Scientist: The target is shikimate kinase from Bizionia, with this sequence: MNIILLGYMTSGKSIIGQKLSQILEKPFQDLDDYIEIKENMSISDIFKTRGEIYFRKIESKHLSSFLQQKDVVMSLGGGTPCYGNNMALIKQQPDALSVYLNVSVAELGNRLFLNKASRPLVSHLVSQEEVTEFVGKHIFERLNFYNQANISVNGNKTPDEIVESIILKLV

The starting design is a 64-residue minibinder: EDAAKALIRRLLRGIQSDDASDSPEARRYYKKTLVSLVKELREARRNGMSPGEIDEIARKFFRQ

This is the structural model for those sequences.
Amino acid sequence: MNIILLGYMTSGKSIIGQKLSQILEKPFQDLDDYIEIKENMSISDIFKTRGEIYFRKIESKHLSSFLQQKDVVMSLGGGTPCYGNNMALIKQQPDALSVYLNVSVAELGNRLFLNKASRPLVSHLVSQEEVTEFVGKHIFERLNFYNQANISVNGNKTPDEIVESIILKLV
Amino acid sequence: EDAAKALIRRLLRGIQSDDASDSPEARRYYKKTLVSLVKELREARRNGMSPGEIDEIARKFFRQ
């Protein structure tokens, strides 16, 4: 059984995924890392040299092969569910649980503001209020995809509480 | 189903505790027990077992 974590950037997919991996004794894998290995190129460089349309095409291709793995805890990129047929492909996987890490806009804005220098989408914004407004608009466009996950969990809780919530939904 | 969830919470507390009183062997046992329990409960639900039947599976693990 695969566990597939999805949610906005800074929602804690890697932290939660690694904790689940340790507790359930399943490998943790991130789709963006998988893509970079398969392409032998960073996602940043793929965007710069080939553009977003090309990236979304290879993302869908690699997502298809990535999902064929067995008994893995998986994290997806924040945009991955929102493009092409990707969310449909995720939903049709047998013996898999997709999980939306639902973190509030306010908390995501705070997390993103503290790290804005490393995030090109928001690095030009000056205040936390501007970052939070951007996050709110951006999530609004994506919610219809995230809400298609098999379950949603309150991502504002502690990592241990979030992990407990996910494991209780498996049974 | 309440018994099953209560047991899962107890096992998770044992796994996630930073308390020095728990040995590495005990944490490995809690992890193995949790993994086996989750597997059996998922199989039981797939086979259409009632909530009461699912709680009986969990009680079996509690007695071990």
């Amino acid at each position: 059984m695969n566990i597939i974590l999805l949610g906005y950037m800074t929602s804690g997919k890697s932290i939660i995924g690694q904790k689940l991996s340790q507790i359930l004794e399943k490998p943790f894998q991130d789709l963006d890392d998988y893509i970079e290995i398969k392409e032998n190129m960073s996602i940043s460089d793929i965007f710069k040299t080939r553009g977003e349309i090309y990236f979304r095409k290879i993302e869908s291709k690699h997502l298809s092969s990535f999902l064929q793995q067995k008994d893995v805890v998986m994290s997806l990129g924040g945009g991955t569910p929102c493009y092409g047929n990707n969310m449909a492909l995720i939903k049709q996987q047998p013996d898999a649980l997709s999980v939306y890490l639902n973190v509030s806009v306010a908390e995501l804005g705070n997390r993103l503001f503290l790290n804005k220098a490393s995030r090109p989408l928001v690095s030009h914004l000056v205040s936390q209020e501007e970052v939070t407004e951007f996050v709110g608009k951006h999530i609004f466009e994506r919610l219809n995809f995230y809400n298609q996950a098999n379950i949603s969990v309150n991502g504002n809780k502690t990592p241990d509480e979030i992990v407990e919530s996910i494991i209780l939904k498996l049974v | 189903e309440d018994a099953a969830k209560a047991l899962i919470r107890r096992l998770l507390r044992g796994i996630q505790s930073d308390d020095a009183s728990d040995s590495p062997e005990a944490r490995r046992y809690y992890k193995k027990t949790l993994v086996s329990l989750v597997k059996e409960l998922r199989e039981a639900r797939r086979n259409g077992m009632s909530p009461g039947e699912i709680d009986e599976i969990a009680r079996k693990f509690f007695r071990q």

Where do they meet?

Colleague: The structures and binding changes are all computed, not measured. The target offers a hydrophobic patch made of Ile23, Leu24, Ile167, Leu168 and Leu170 on helices, plus the terminal Val171. Around it lie Met1, Gln22 and the acidic Glu25, Asp95, Asp160 and Glu164.

The binder covers this with two helices. The first contributes Lys5, Ile8, Arg9, Leu12, Ile15 and Gln16, and the second Lys31, Val35, Val38, Leu41, Arg42 and Arg45. Each step mutates the best design so far, called the parent, and is compared with it.

Scientist: Is the G14K variant expected to keep, gain or lose binding?

Colleague: It is likely to gain binding. Position 14 is in the binder's first helix, and neither glycine nor lysine there has a steady contact with the target, so contacts don't explain the gain. Lysine favors a helix more than glycine does and may steady the fold. G14K is carried forward.

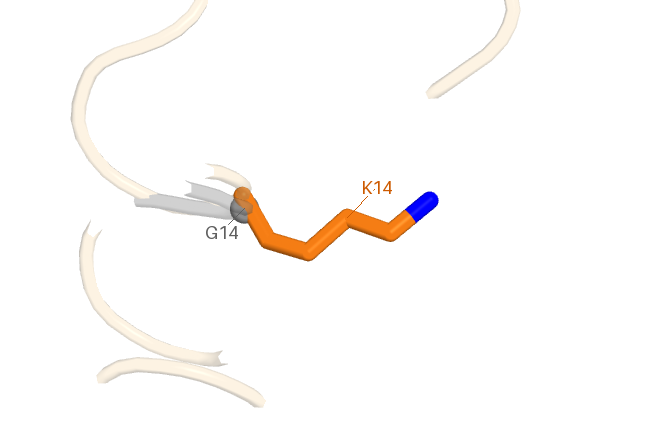
G14K, with the old residue in gray and the new in orange; target residues, blue in close-ups, are too distant to appear here. The close-ups each come from a single predicted structure, whose polar contacts are dashed; the text counts only contacts that most of the models share.

Scientist: Does L12F with V38I improve binding, or is it a liability?

Colleague: It's a predicted liability, so the parent stays. The binder's Leu12 lies against target Ile23, Glu164 and Ile167, and phenylalanine also reaches Asp160 and Val163. Binder Arg13 gains a salt bridge to target Glu164, but binder Gln16 loses its hold on Ile23 and Asp160. On the second helix, Ile38 meets target Leu170 and Val171 just as valine does. Extra bulk may disturb the fit, though either mutation could be responsible.

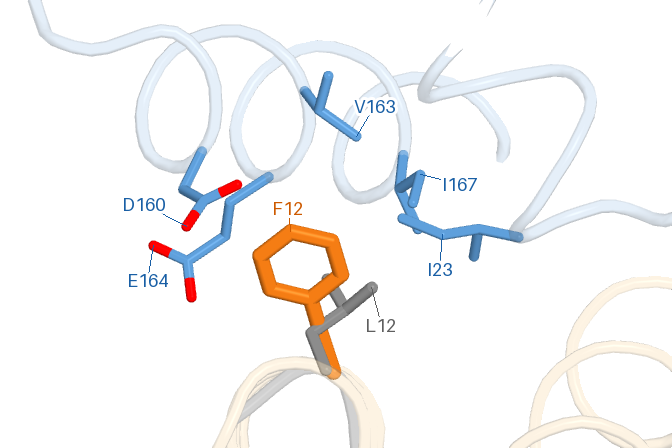
L12F with target Ile23, Asp160, Val163, Glu164 and Ile167.

Scientist: Can the variant with K31A and R45P out-bind the parent?

Colleague: No, it is predicted to fall short. Binder Lys31 hydrogen-bonds to the backbone of target Gln22, whereas alanine only grazes Ile23 and Glu25. Binder Arg45 rests against target Val171 and bonds to its backbone, and proline does neither. The bond from binder Gln16 to target Asp160 also goes. Proline may additionally distort the second helix, but these costs can't be separated.

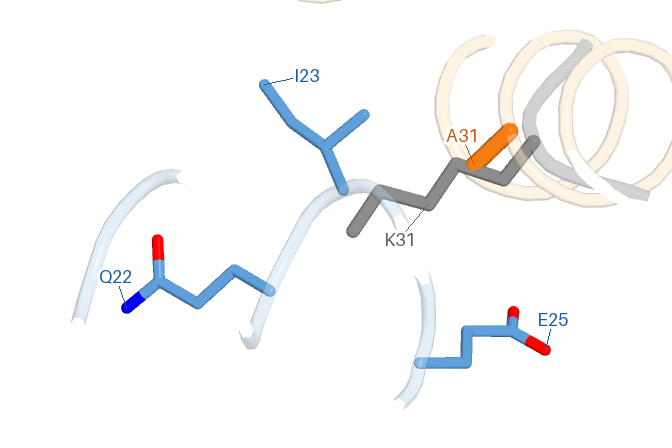
K31A with target Gln22, Ile23 and Glu25.

Scientist: Should I expect I15F with V35Y to keep, gain or lose binding?

Colleague: Expect it to lose binding. The binder's Phe15 sits more fully against target Ile23 than isoleucine does, and Tyr35 adds target Glu25 to valine's contact with Leu24. Other contacts form too, yet binder Gln16 slips off target Ile23, and binder Val38 off Leu170. The rings may shift how the helices sit.

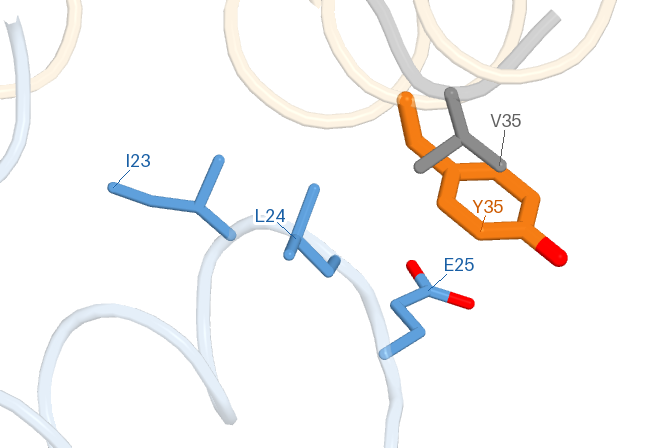
V35Y with target Ile23, Leu24 and Glu25.

Scientist: Do E1M and Q16M together help or hurt?

Colleague: They improve predicted binding, and both enter the parent. At the binder's N-terminus, Glu1 has no lasting contact, while methionine reaches target Val171. Binder Met16 stays against target Ile23 and Asp160, giving up glutamine's hydrogen bond to the latter. Flexible nonpolar side chains plausibly suit both ends of the patch, though neither mutation can take the credit alone.

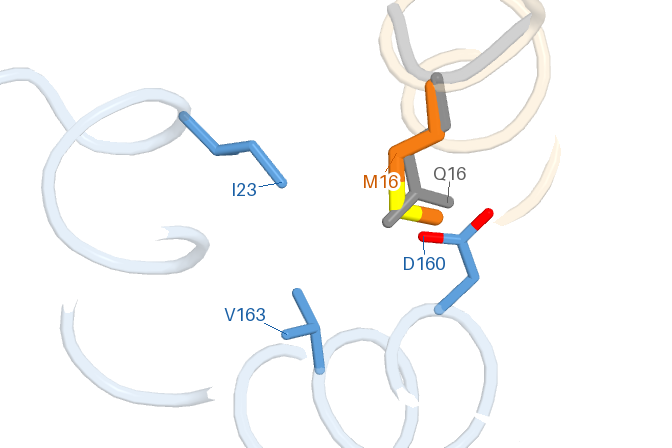
Q16M with target Ile23, Asp160 and Val163.

Scientist: Can D22I with V35I out-bind this new parent?

Colleague: Yes, it is predicted to, and both are carried forward. Binder position 22, in a loop, makes no steady target contact before or after. Binder Ile35 keeps valine's contact with target Leu24 and adds Glu25, while binder Lys31 settles against Ile23 and Glu25 and forms a salt bridge with the latter. A small enlargement at 35 may fit better than tyrosine, although the loop mutation could contribute indirectly.

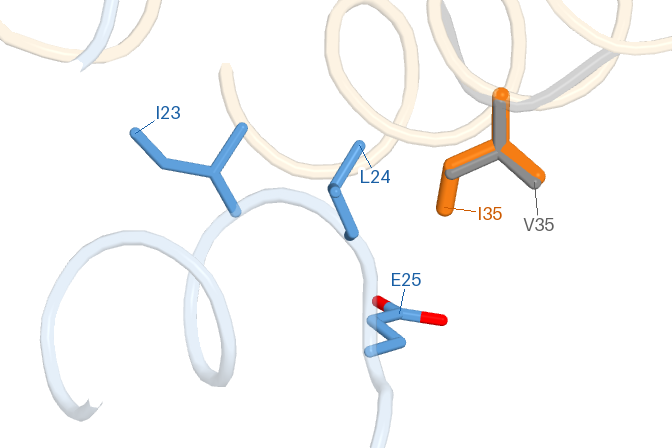
V35I with target Ile23, Leu24 and Glu25.

Scientist: With K5L and R42M, is binding kept, gained or lost?

Colleague: The prediction is a loss. Binder position 5 touches target Leu168 either way. Binder Arg42 lies against the target's Met1 and Leu170, forms a salt bridge with Asp95 and hydrogen-bonds to the Leu170 backbone. Methionine keeps the packing and adds Val171, but makes neither polar interaction. That is a plausible cost, though this pair doesn't isolate it.

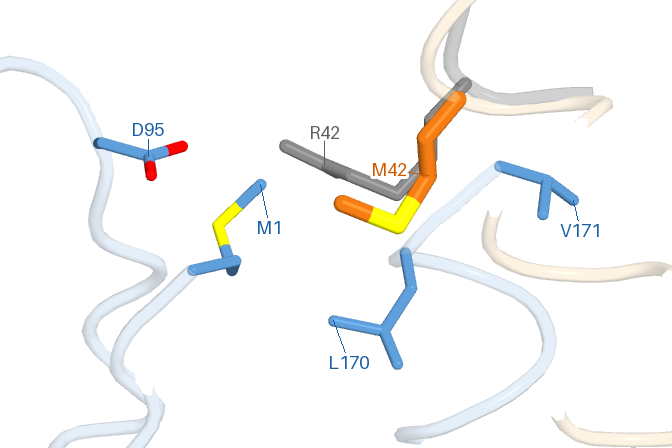
R42M with target Met1, Asp95, Leu170 and Val171.

Scientist: Is L34F with V38N an improvement or a liability?

Colleague: It's a large predicted liability. Binder Leu34 only brushes target Ile23, while phenylalanine engages Ile23, Leu24 and Ile167. However, Asn38 gives up valine's contacts with target Leu170 and Val171 and scarcely reaches Leu24. Binder Leu41 and Arg42 also lose packing against that end of the target. A polar amide probably suits this hydrophobic spot poorly, and the new ring may add strain.

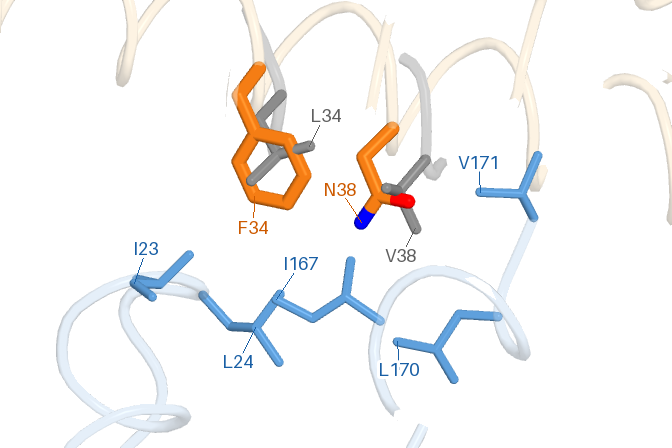
L34F and V38N with target Ile23, Leu24, Ile167, Leu170 and Val171.

Scientist: Can K5Q with I15D beat the parent?

Colleague: No, its modelled binding falls short. Binder Gln5 retains lysine's contact with target Leu168, and Asp15, like isoleucine, only skims target Ile23. Salt bridges appear elsewhere, but binder Lys31 loses its Ile23 contact and its bridge to target Glu25. Placing a carboxylate beside the hydrophobic patch may be unfavorable.

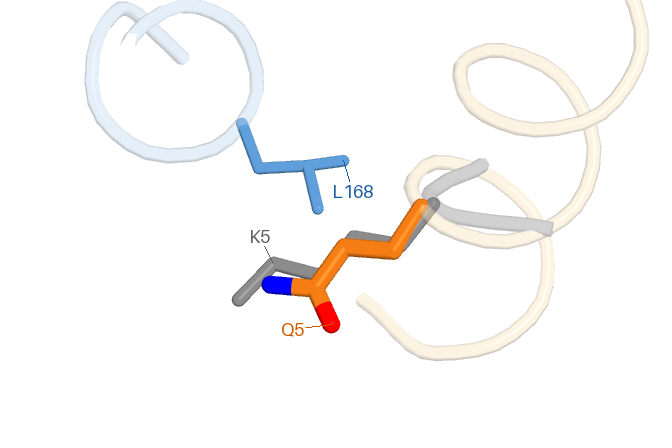
K5Q with target Leu168.

Scientist: Is R42M alone expected to keep, gain or lose binding?

Colleague: It is likely to lose binding. Again methionine touches the target's Met1, Leu170 and Val171 but lacks arginine's salt bridge to Asp95 and its bond to the Leu170 backbone. Here the loss belongs to a single mutation, which suggests those polar interactions are worth more than the added nonpolar contact.

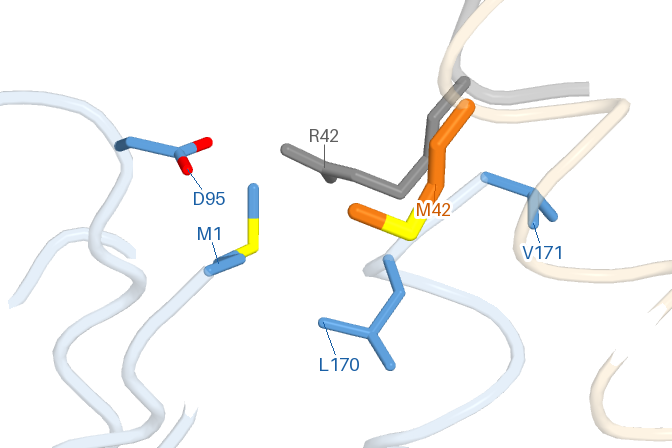
R42M with target Met1, Asp95, Leu170 and Val171.

Scientist: Does R10E with K31R improve binding, or is it a liability?

Colleague: Neither; it's predicted to be neutral, and the parent stays. Binder position 10, on the first helix, has no steady target contact with either charge. Binder Arg31 drops lysine's bond to target Gln22 and its packing against Glu25, but keeps the Ile23 contact and the Glu25 salt bridge, which may be enough.

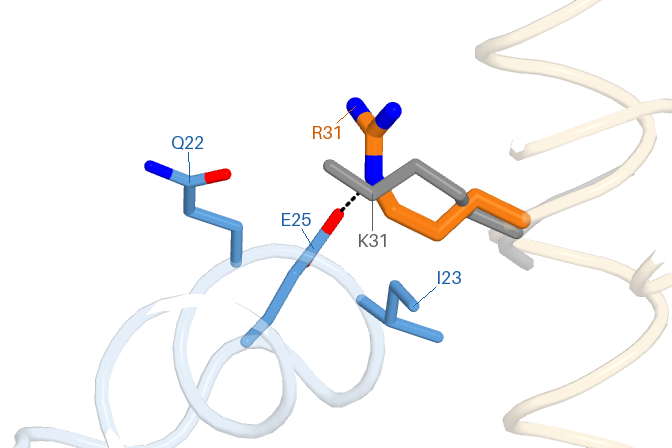
K31R with target Gln22, Ile23 and Glu25.

Scientist: Can the variant with K5L and V38Y out-bind the parent?

Colleague: No, it is computed to bind less well. Binder Leu5 still meets target Leu168. Tyr38 keeps target Leu170, adds Leu24 and hydrogen-bonds to Lys26, but loses valine's contact with Val171. Binder Leu12 also leaves target Ile23. With the isoleucine and asparagine variants, this hints that position 38 prefers valine's size and character, though each comes with another mutation.

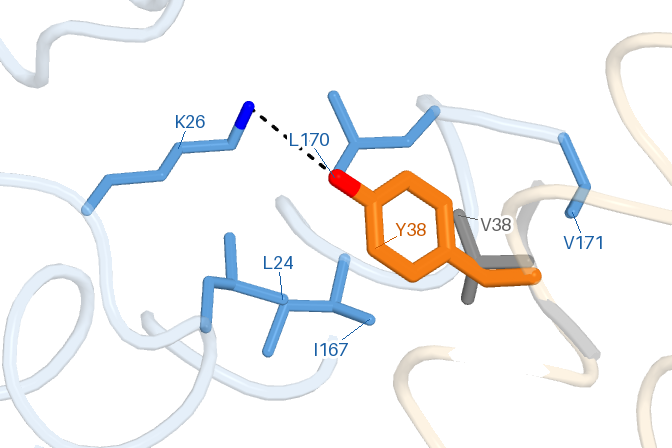
V38Y with target Leu24, Lys26, Ile167, Leu170 and Val171.

Scientist: Would R28E with K32Q keep, gain or lose binding?

Colleague: It is expected to keep it, and isn't adopted. Neither original residue, both on the binder's second helix, holds a target contact. Glu28 now puts a negative charge near target Glu25, while Gln32 hydrogen-bonds to that same residue. The effects may cancel, or both may be small.

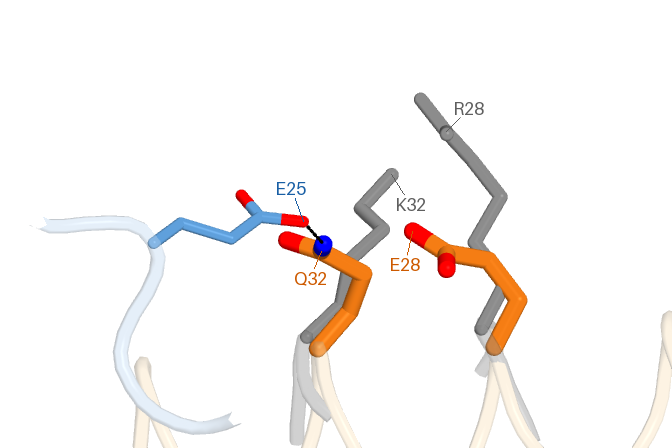
R28E and K32Q with target Glu25.

Scientist: Is M1L with K31L a help or a liability?

Colleague: It's a large liability in the prediction. Binder Leu1 loses methionine's contact with target Val171, and binder Val38 loses Val171 too. Leu31 still lies against target Ile23 and Glu25, but cannot make lysine's salt bridge to Glu25 or its bond to Gln22. Since arginine is tolerated without the Gln22 bond, the lost charge is a likelier cost, although M1L may share the blame.

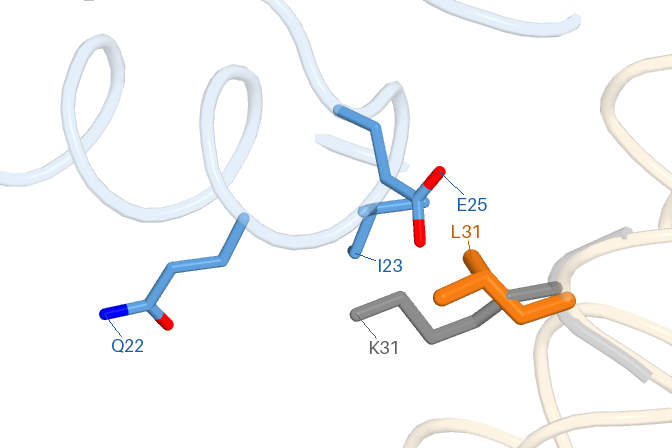
K31L with target Gln22, Ile23 and Glu25.

Scientist: Can I8L with L12T out-bind the parent?

Colleague: No, it's a predicted tie, so the parent stands. Binder Leu8 covers target Leu168 and Val171 as isoleucine does. The smaller Thr12 keeps target Glu164 and Ile167 but lets go of Ile23. Its neighbors may compensate, since binder Ile15 moves onto target Ile23, and binder Arg9 and Arg13 engage Glu164 further.

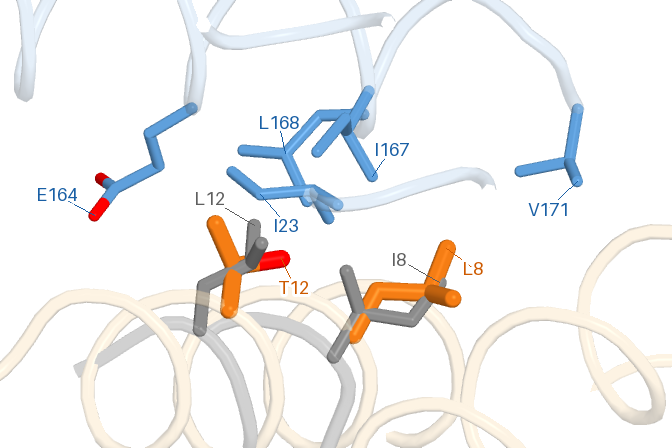
I8L and L12T with target Ile23, Glu164, Ile167, Leu168 and Val171.

Scientist: What about K31R alone: is binding kept, gained or lost?

Colleague: It is expected to be kept, and lysine stays in the parent. Arginine again holds target Ile23 and the Glu25 salt bridge without bonding to Gln22, and binder Lys32 also pairs with Glu25. This supports the idea that positive charge here matters more than the backbone bond.

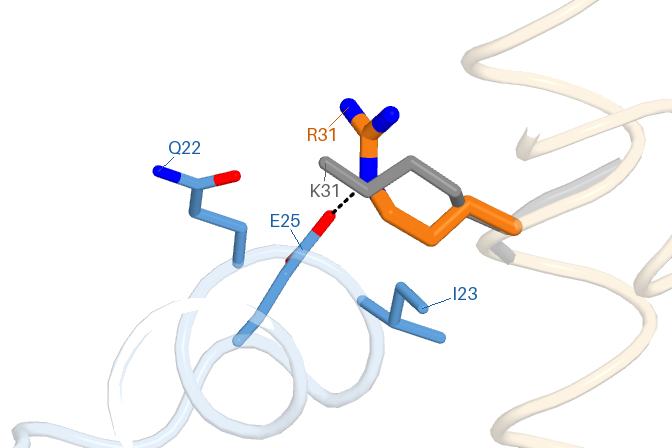
K31R with target Gln22, Ile23 and Glu25.

Scientist: Do V38A and R42G improve binding or harm it?

Colleague: They greatly harm predicted binding. Where binder Val38 covers target Leu170 and Val171, alanine makes only glancing contact with Val171. Gly42 loses everything arginine has with the target's Met1, Asp95 and Leu170. Trimming both side chains probably leaves this end of the site poorly covered, and glycine may loosen the helix too.

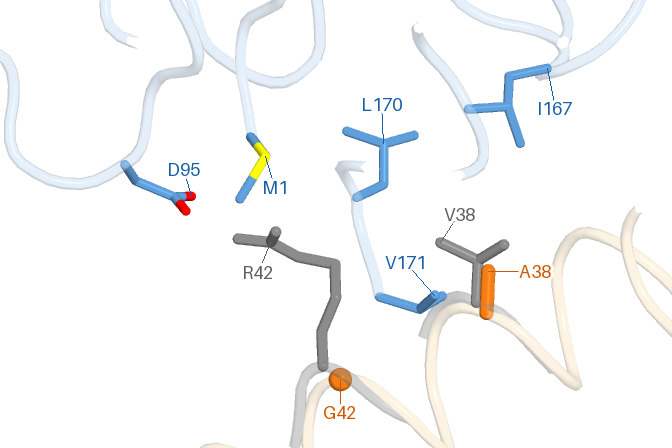
V38A and R42G with target Met1, Asp95, Ile167, Leu170 and Val171.

Scientist: Can K5E with I8W beat the parent?

Colleague: No, it is predicted to fall far short. Binder Glu5 still touches target Leu168, and Trp8 touches Leu168 and Val171, like the residues they replace. Binder Arg9 gains a bridge to target Glu164, but the binder's Met1 leaves Val171 and its Leu12 leaves Ile23. Tryptophan may wedge the first helix away, or glutamate may be unwelcome near an acidic surface. The contacts don't settle which.

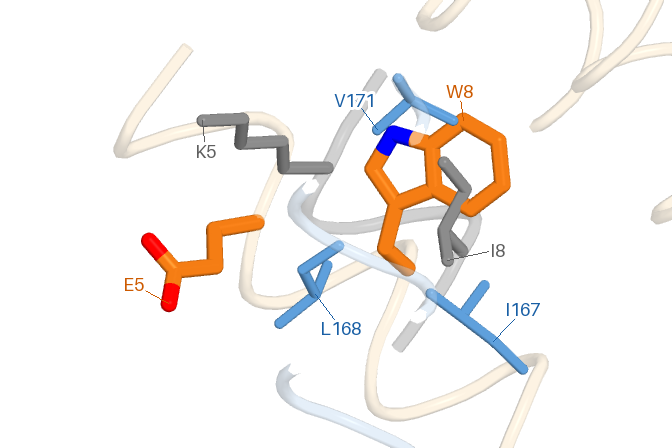
K5E and I8W with target Ile167, Leu168 and Val171.

Scientist: Is E43A expected to keep, gain or lose binding?

Colleague: It is likely to keep it, and the parent is unchanged. Binder position 43 follows Arg42 on the second helix, but neither glutamate nor alanine there engages the target steadily, which fits a neutral result.

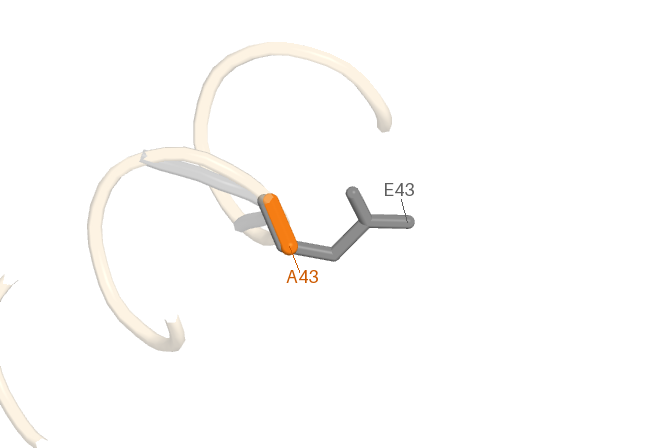
E43A, with no target residue near enough to be drawn.

Scientist: Which design comes out best overall?

Colleague: The one carrying G14K, E1M, Q16M, D22I and V35I. It is predicted to bind far better than the start, and its interface is modelled with confidence. Its sequence is: MDAAKALIRRLLRKIMSDDASISPEARRYYKKTLISLVKELREARRNGMSPGEIDEIARKFFRQ

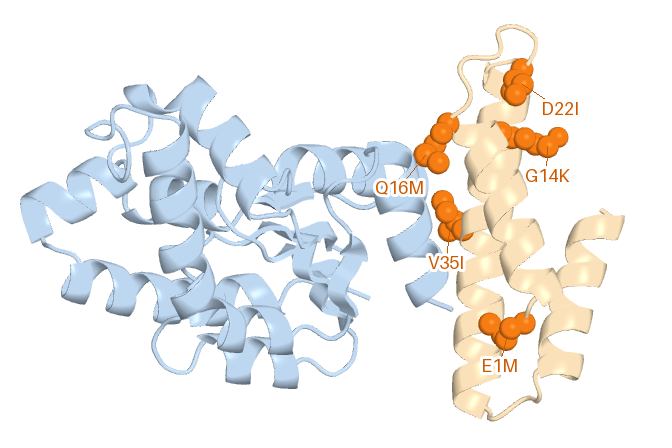
The final complex, with the target pale blue, the binder pale orange and side chains that differ from the start as orange spheres.

Scientist: So what does this target want from a binder?

Colleague: The predictions favor medium-sized nonpolar side chains over the hydrophobic patch. On the binder's first helix, Ile8 covers target Leu168 and Val171, Leu12 covers Ile23 and Ile167, and Met16 meets Ile23, though leucine at 8 with threonine at 12 is tolerated. On the second, Ile35 covers target Leu24, and Val38 covers Leu170 and Val171. The binder's Met1, Leu41 and Arg45 also gather around target Val171.

At the rim, they favor long, positively charged side chains: lysine or arginine at binder position 31 for target Glu25, and arginine at 42 for target Asp95 and the Leu170 backbone. Both have support from single mutations. Binder Arg13 similarly pairs with target Glu164. Away from the interface, lysine is favored over glycine at binder position 14, perhaps for helix stability.

They disfavor trading those rim charges for nonpolar contact, and putting proline or glycine into the second helix. Variants that shrink, enlarge or add polarity to binder Val38 all fare worse, as does every variant adding an aromatic ring at the interface. Most of these warnings come from paired mutations, so they are less certain, but together they suggest avoiding bulk that adds local contacts at the expense of its neighbors' fit.